# Antibody substitutions at the Frizzled-3 FZ domain

The binder covers a mixed surface on the FZ domain of Drosophila melanogaster Frizzled-3. A cluster of arginines is flanked by exposed backbone at the end of a helix and by a hydrophobic patch that includes the domain's C-terminal stretch. The binder is an antibody Fv, whose heavy-chain loops meet the arginines and the helix end while CDR-L1 lies across the patch.

Target sequence: PNGLQCQPIAVSACQGLGYNMTALPNLAGHTNQLEAELQIAKLVPLIESGCSRRARFLLCSSLFPLCTPDVPRPVAACKLLCETVRGECMENAPPELMELWPSFLNCDGLPQPEKHELCMQI

Starting design: VH: EVQLVQSGAEVKKPGESLKISCKGSGYTFTNYFIGWVRQMPGKGLEWMGDINPRYSKTTYSEKFKVQVTISADKSISTAYLQWSSLKASDTAMYYCARELSGYISNGLRIFDYWGQGTLVTVSS VL: DIVMTQTPLSLSVTPGQPASISCRSSQSVNIFVIGNDVHWYLQKPGQSPQLLIYKISNRFSGVPDRFSGSGSGTDFTLKISRVEAEDVGVYYCSQEHKSQLTFGQGTKVEIK

Backbone model:
Amino acid sequence: PNGLQCQPIAVSACQGLGYNMTALPNLAGHTNQLEAELQIAKLVPLIESGCSRRARFLLCSSLFPLCTPDVPRPVAACKLLCETVRGECMENAPPELMELWPSFLNCDGLPQPEKHELCMQI
Amino acid sequence: EVQLVQSGAEVKKPGESLKISCKGSGYTFTNYFIGWVRQMPGKGLEWMGDINPRYSKTTYSEKFKVQVTISADKSISTAYLQWSSLKASDTAMYYCARELSGYISNGLRIFDYWGQGTLVTVSS
Amino acid sequence: DIVMTQTPLSLSVTPGQPASISCRSSQSVNIFVIGNDVHWYLQKPGQSPQLLIYKISNRFSGVPDRFSGSGSGTDFTLKISRVEAEDVGVYYCSQEHKSQLTFGQGTKVEIK
């Protein structure tokens, strides 16, 4: 199916993650990279705040999950990475920037290695 | 030009306190982490920890976290490494170093510019 | 904590000849651990360390193209295609795991 077909990450803000290939739909339910690009643009102030050194990776990998032929589903970031970034940004960033935290990204819904689920760590 | 200028060499006795400094210039100080690296005489490099000077948030090496304090004063673009009670085993060269931007590093600790080092000698 | 093991610990090289330094991580790596990159530094005699290679194979600004990095998993290599007198010093690899940065023990490169 087309949803398992890998494509290059076309959005410059999310290149250089350590992988180049992604697949749709993503965690937000986007079916094309333009939708994901518009979403990441809204998150740039949170990324640029420097609240967490991992914020860019988490937010970009949530919109552009890793696609590899070795695995039948796109691979998302691990729950612990999400919780770490969220906690750091809640502690460090101004409250108005935390309003930008995307509603589609619920750390509890992300995979965990303890449950033998594939996920990306950094 | 990016520069990190460290305070001068120190000769101390065991039990004394010490605070050494690292002043950054040529860049926006609050946009980059500053790390500290120890090099004992004739030995290799050891990471001690770093600080995000924008938020004064520190991460310590497990080896060093009870032995030193890392801090920063962003108003004068300066990071600090501090001991409350020096030991003879603290005799070493101490470097500060700036970390690459997170956009380039993916948030990993990669040191692009280093200070000249501060030699600390602790002896009776 | 991870352990970064460098080999050899010392290397004498005839000028103009290639050199190769290996760095092995004690931490096992799979295709889904992205933050497992290795970085390389040179400390010339009497100087502060300087960044050579970051994220396995990226040369830092101003680093000559005779330096290259490669590797994956637990095994990483720094190569110098033609060693020059200015390349003497101690080479260190580094890697980060769970917010703890570790340097290798160093490889001293000398000209014979």

Binder residues carry H: or L: for the heavy or light chain, and residues without a prefix belong to the target. Numbering runs sequentially along each chain. All structures and binding changes are computed predictions, unconfirmed by measurement.

## 1. H:Y55Q

After H:Y55Q, the binder is predicted to lose affinity relative to the starting design. In CDR-H2, H:Y55 hydrogen-bonds to the backbone of S49 and rests against C51 and N92. Glutamine keeps none of this and only grazes G50 and C51. New contacts elsewhere, including a salt bridge from H:K57 to E88, do not make up the difference. A flexible amide probably fits this helix end less well than a flat ring, and the tyrosine stays.

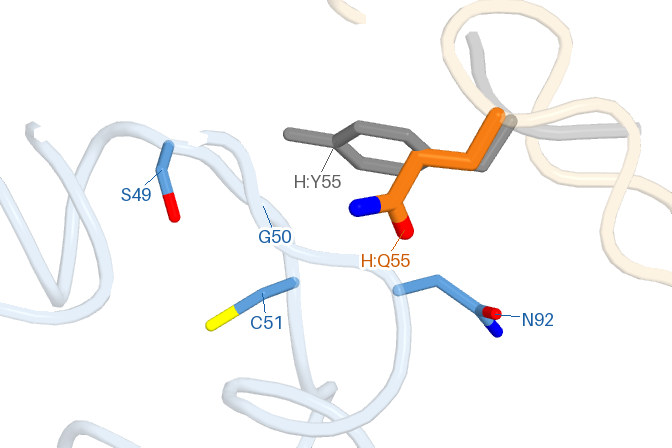
H:Y55Q beside S49, G50, C51 and N92, with the old side chain in gray, the new one in orange and target residues in blue. Here and below, any dashes link polar atoms that lie close in one sampled model; the discussion ignores those that don't recur across predictions.

## 2. H:N106D and L:F32Y

Once H:N106D and L:F32Y are introduced, the binder is expected to bind far more loosely than the starting design. H:N106 in CDR-H3 normally hydrogen-bonds to R56 and the backbone of G16 and L17, while L:F32 in CDR-L1 sits among L66, V71, V75 and L118.

The mutant has no reliable modelled pose, so its contacts cannot explain the loss. Chemically, either change could hurt: aspartate lacks the amide's hydrogen-bond donor, and tyrosine brings a hydroxyl to a nonpolar patch. Neither is kept.

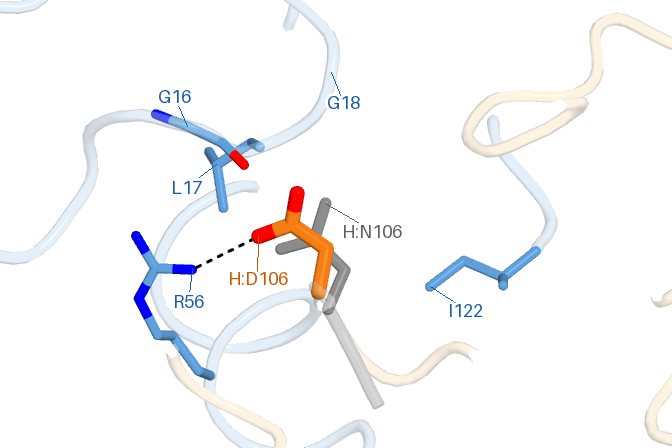
H:N106D shown with G16, L17, G18, R56 and I122.

## 3. H:N106S and H:L108D

The prediction for H:N106S with H:L108D is severely impaired binding compared with the starting design. Serine may be too short to reproduce the hydrogen bonds of H:N106. Nearby in CDR-H3, aspartate puts a charge where H:L108 only brushes R53, R54 and I122. This complex is also too uncertain to read contacts from, and the pair alone cannot show which change is responsible. The starting design stands.

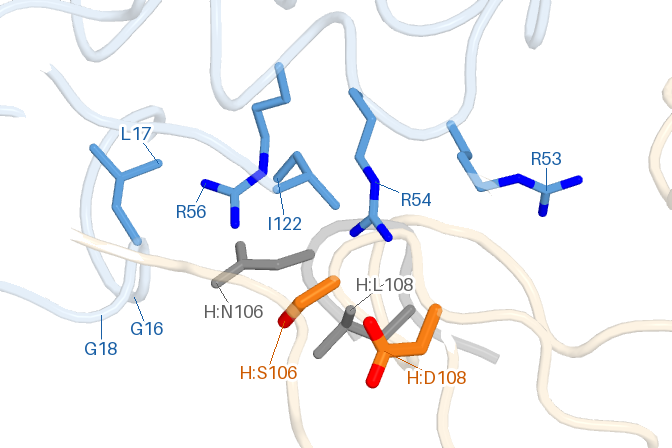
H:N106S and H:L108D shown with G16, L17, R53, R54, R56 and I122.

## 4. H:G102L and L:I34V

With H:G102L and L:I34V, the binder shows a slight predicted gain in affinity over the starting design. H:G102 has no lasting contact with the target, whereas leucine at this CDR-H3 position lies against R53. In CDR-L1, the smaller valine trades contact with F57 for G18, keeping both M120 and the backbone hydrogen bond with Q121. Extra packing against the long arginine side chain is a plausible source of the gain, although the two effects are not separated. Both substitutions are carried forward.

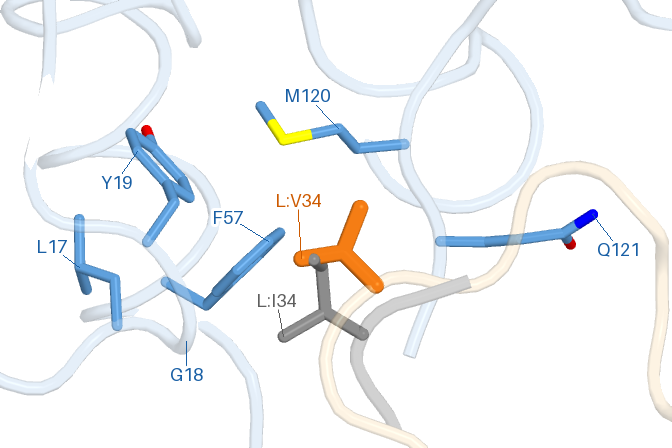
L:I34V among G18, Y19, F57, M120 and Q121.

## 5. H:L108D

Once H:L108D is made on its own, the modelled binder holds the target slightly more tightly than the best design so far. Leucine makes only glancing contact with R53 and R54, but aspartate forms a salt bridge with R54, apparently putting an underused position to work. H:Y55 and H:Y103 also add packing, though H:Y103 loses a hydrogen bond to S12.

The aspartate is kept. Its success here points to H:N106S as the likelier problem in mutant 3, with the caveat that the surrounding sequence now differs.

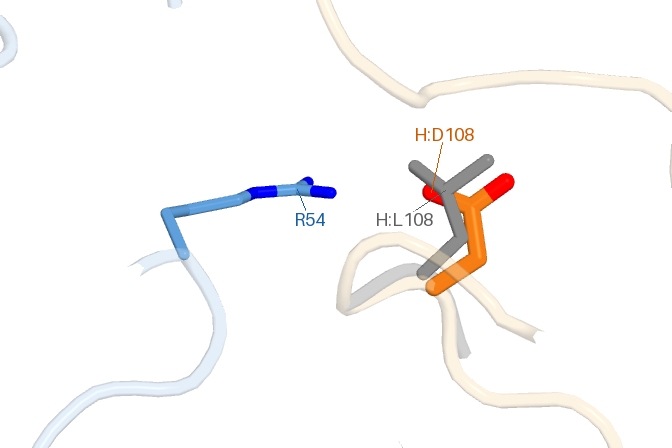
H:L108D next to R54.

## 6. L:F32V

For L:F32V, the computed result is impaired binding against the best design so far. Phenylalanine spans L66, V75 and L118. Valine preserves the backbone hydrogen bond with Q121 and touches L118 and M120, but no longer reaches L66 or V75. Some CDR-H2 contacts disappear too, including the bond from H:N52 to G50. The patch seems to need the reach of a large nonpolar side chain as well as backbone pairing, and L:F32 stays.

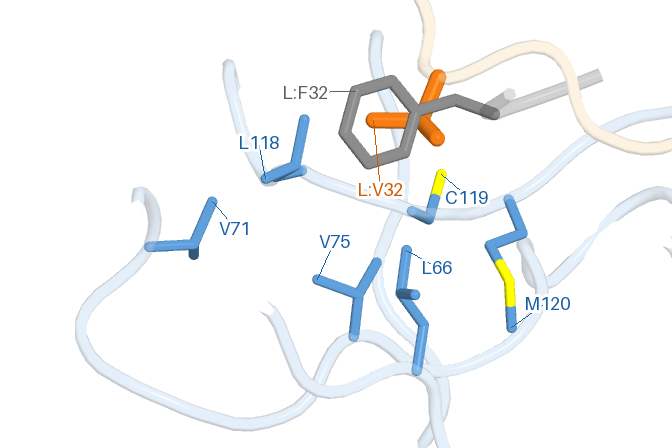
L:F32V with L66, V71, V75, L118 and M120.

## 7. H:E99T and H:Y103W

After H:E99T and H:Y103W, both in CDR-H3, predicted affinity falls slightly below that of the best design so far. Threonine gives up the glutamate's salt bridge with R53, and the bridge from H:D50 to the same arginine goes with it. Tryptophan extends the tyrosine's packing to A13 and V44, but the backbone hydrogen bond from this position to R56 is lost. The wider packing may partly offset the missing polar contacts. Neither substitution is retained.

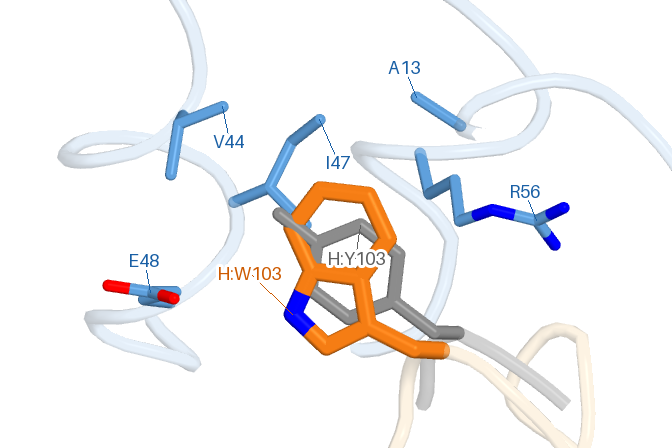
H:Y103W with A13, V44, I47, E48 and R56.

## 8. H:E99Y

With H:E99Y in place, the binder is expected to bind about as well as the best design so far. Tyrosine lies against R53 in place of the salt bridge, and H:D50 again loses its bridge. The pose shifts, bringing H:Y55 to L97 and H:K57 to the backbone of G87 and E91. Charge pairing at R53 thus appears replaceable, although the compensation may depend on that rearrangement. H:E99 remains.

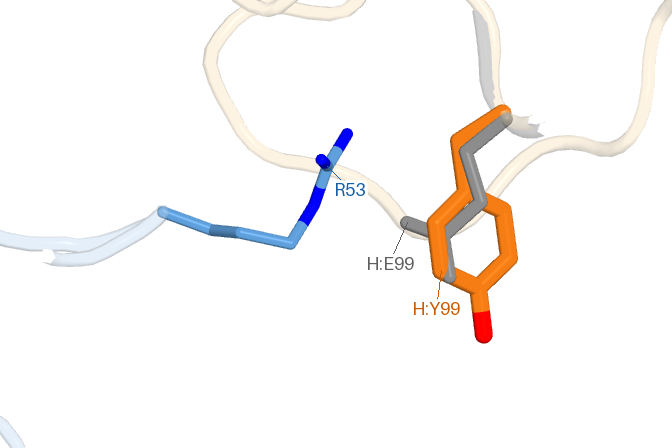
H:E99Y near R53, with the old binder superimposed on the new pose.

## 9. H:D108Y

Modelling of H:D108Y gives essentially unaltered binding relative to the best design so far. The salt bridge with R54 gives way to ring packing against R54 and I122, and the backbone of H:G107 gains a hydrogen bond to R54. Arginine offers both a charge and a broad surface, so an aromatic ring can plausibly serve as well as an acid here. With no gain, the design keeps H:D108.

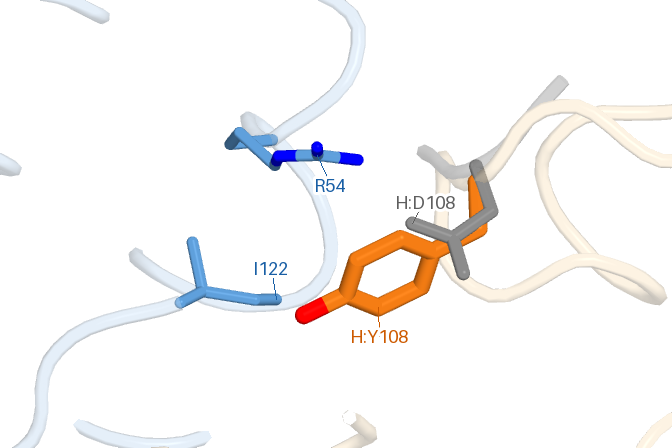
H:D108Y beside R54 and I122.

## 10. H:D108W

After H:D108W, computed affinity is on a par with the best design so far. Like tyrosine, tryptophan exchanges the salt bridge for contact with R54 and I122, and its larger ring brings no further benefit. The variants at this position suggest that engaging R54 more fully than leucine does matters more than the means of doing so. Aspartate again stays.

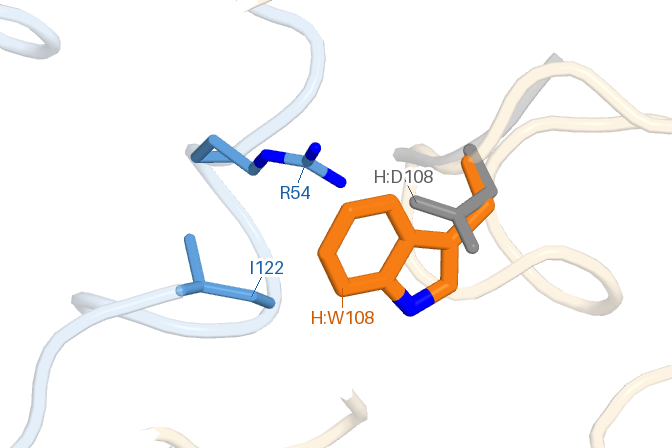
H:D108W beside R54 and I122.

## 11. H:Y55H

Once H:Y55H is introduced, the binder is predicted to bind much as the best design so far does. Tyrosine in that design contacts S49, C51, N92 and A93. Histidine gives up this packing but hydrogen-bonds to the S49 backbone, while H:K57 gains a bond to the backbone of E88. Set beside the glutamine mutant, this suggests that a polar ring able to stay engaged with S49 is sufficient. The substitution is not carried forward.

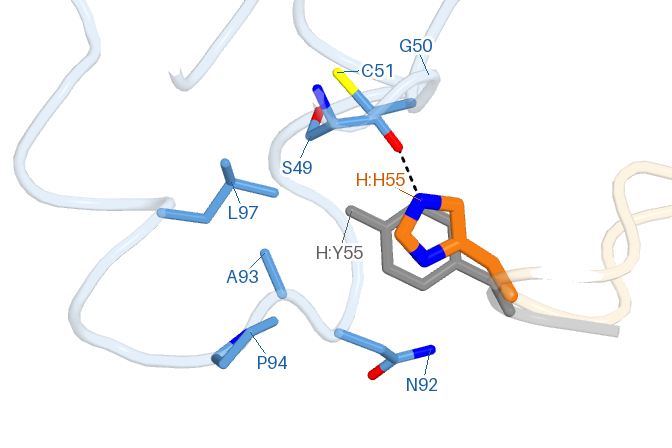
H:Y55H with S49, G50, C51, N92 and A93.

## 12. L:V33I and L:H97F

The prediction for L:V33I with L:H97F is slightly improved binding over the best design so far. In CDR-L1, isoleucine only skims Q121 and I122, just as valine does. In CDR-L3, neither histidine nor phenylalanine makes a persistent target contact. The contacts do not explain the gain, which cannot be assigned to either substitution. Both join the design.

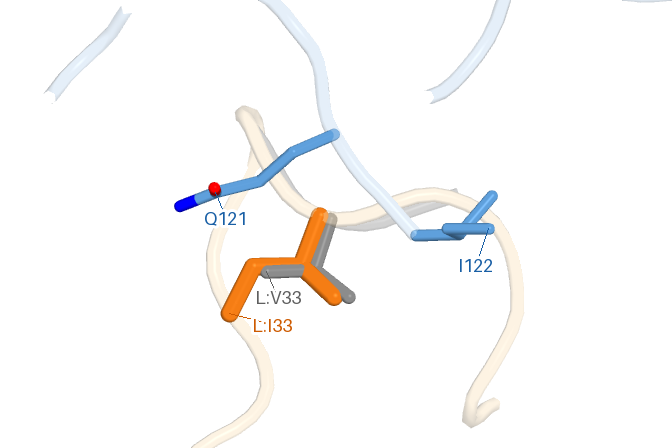
L:V33I near Q121 and I122.

## 13. H:N106L and L:F32V

After H:N106L and L:F32V, the binder is expected to lose affinity relative to the best design so far. Leucine retains packing with L17 and the backbone bond to R54, and it reaches I122, but it cannot make the asparagine's side-chain hydrogen bonds to L17 and R56. Valine leaves L66 and V75, and both it and L:V34 lose backbone pairing with Q121. Because L:F32V is already unfavorable alone, the cost of the leucine is uncertain. Both are set aside.

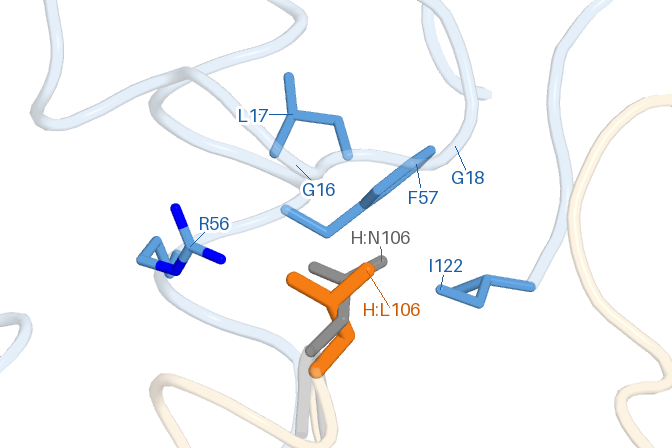
H:N106L with G16, L17, R56, F57 and I122.

## 14. H:F33D and H:E99W

With H:F33D and H:E99W together, the modelled binder holds the target far more loosely than the best design so far. H:F33 in CDR-H1 rests against R53, whereas aspartate there finds no stable partner despite its complementary charge. Tryptophan contacts R53, but the salt bridges from H:E99 and H:D50 are gone, and a new one from L:E96 does not rescue binding.

Since tyrosine is tolerated in place of H:E99, losing the H:F33 ring may be the larger problem, though tryptophan's bulk could contribute. Neither change is kept.

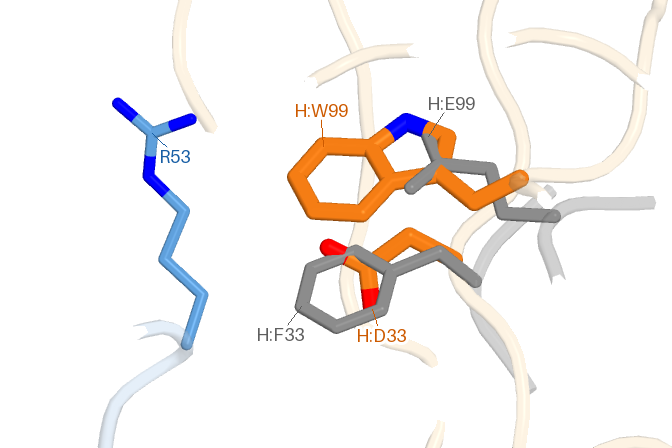
H:E99W and H:F33D around R53.

## 15. H:S101D

For H:S101D, the computed result is improved binding over the best design so far. Neither serine nor aspartate at this CDR-H3 position touches the target consistently, so direct contacts do not account for the gain. The negative charge might complement the arginine cluster from a distance or help hold the loop in shape, but both ideas are conjecture. The substitution is carried forward.

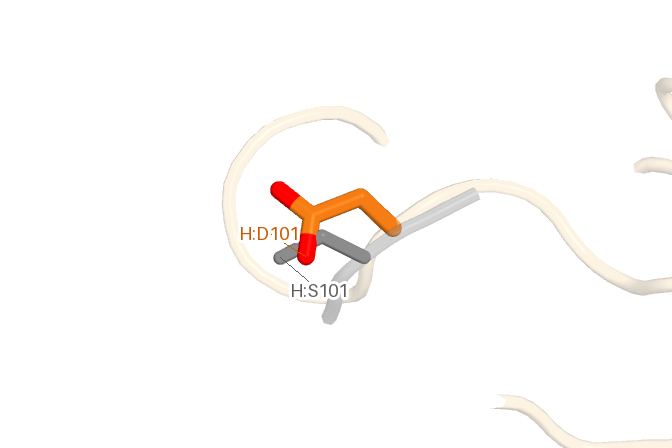
H:S101D, with no target residue close enough to be drawn.

## 16. H:R54K and H:N106D

After H:R54K and H:N106D, the binder shows a large predicted loss in affinity relative to the best design so far. In CDR-H2, H:R54 hydrogen-bonds to the backbone of E48 and S49, while lysine reaches only S49. H:D106 keeps its backbone bond to the target's R54 but loses L17 and R56. The pose shifts, and H:Y103 also loses its bond to R56.

An acid might seem attractive near R56, yet it cannot donate a hydrogen bond to a backbone carbonyl as asparagine can. That could explain both mutants containing H:N106D, although neither isolates it. The pair is dropped.

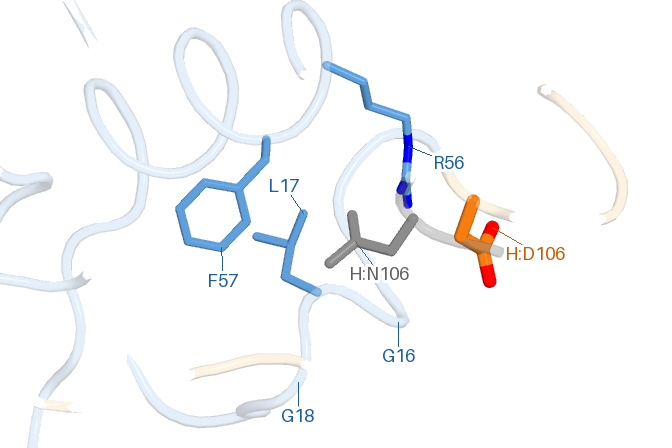
H:N106D with G16, L17, G18, R56 and F57.

## The best design and what the target favors

The best design overall is mutant 15, which carries H:S101D, H:G102L, H:L108D, L:V33I, L:I34V and L:H97F. It is predicted to bind far better than the starting design, and its interface is modelled with confidence.

Final design: VH: EVQLVQSGAEVKKPGESLKISCKGSGYTFTNYFIGWVRQMPGKGLEWMGDINPRYSKTTYSEKFKVQVTISADKSISTAYLQWSSLKASDTAMYYCARELDLYISNGDRIFDYWGQGTLVTVSS VL: DIVMTQTPLSLSVTPGQPASISCRSSQSVNIFIVGNDVHWYLQKPGQSPQLLIYKISNRFSGVPDRFSGSGSGTDFTLKISRVEAEDVGVYYCSQEFKSQLTFGQGTKVEIK

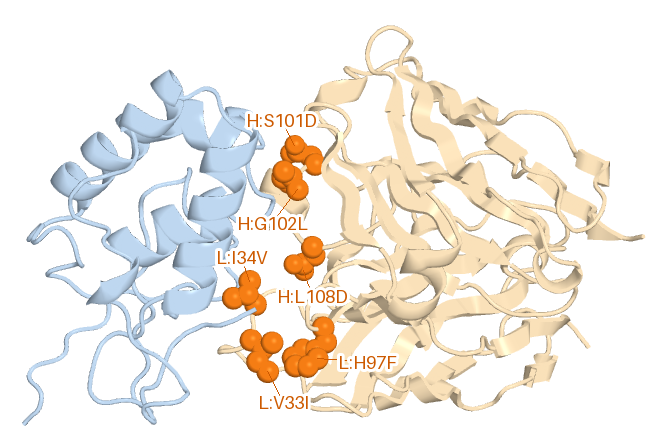
The whole final complex, with the target in pale blue, the binder in pale orange and side chains that differ from the start as orange spheres.

The predictions favor surrounding the target's arginines with both acids and packing surfaces. R53 pairs with H:D50 and H:E99 and lies against H:F33 and H:L102, while R54 pairs with H:D108 and L:E96. Tyrosine in place of H:E99, or tyrosine or tryptophan in place of H:D108, is tolerated without benefit. H:D101 is favored even without a direct contact.

At the flanks, the predictions favor hydrogen bonds to exposed target backbone: H:N106 at L17, H:N52 and H:R54 at the helix end, and L:F32 and L:V34 at Q121. They also favor a polar ring, H:Y55 or histidine, beside S49, and the large nonpolar ring of L:F32 against L66 and V75.

The clearest substitutions to avoid are H:Y55Q and L:F32V, each of which lowers predicted affinity alone. Replacing H:N106 or H:F33 also looks risky, since every mutant that does so fares worse, though always in company with a second substitution.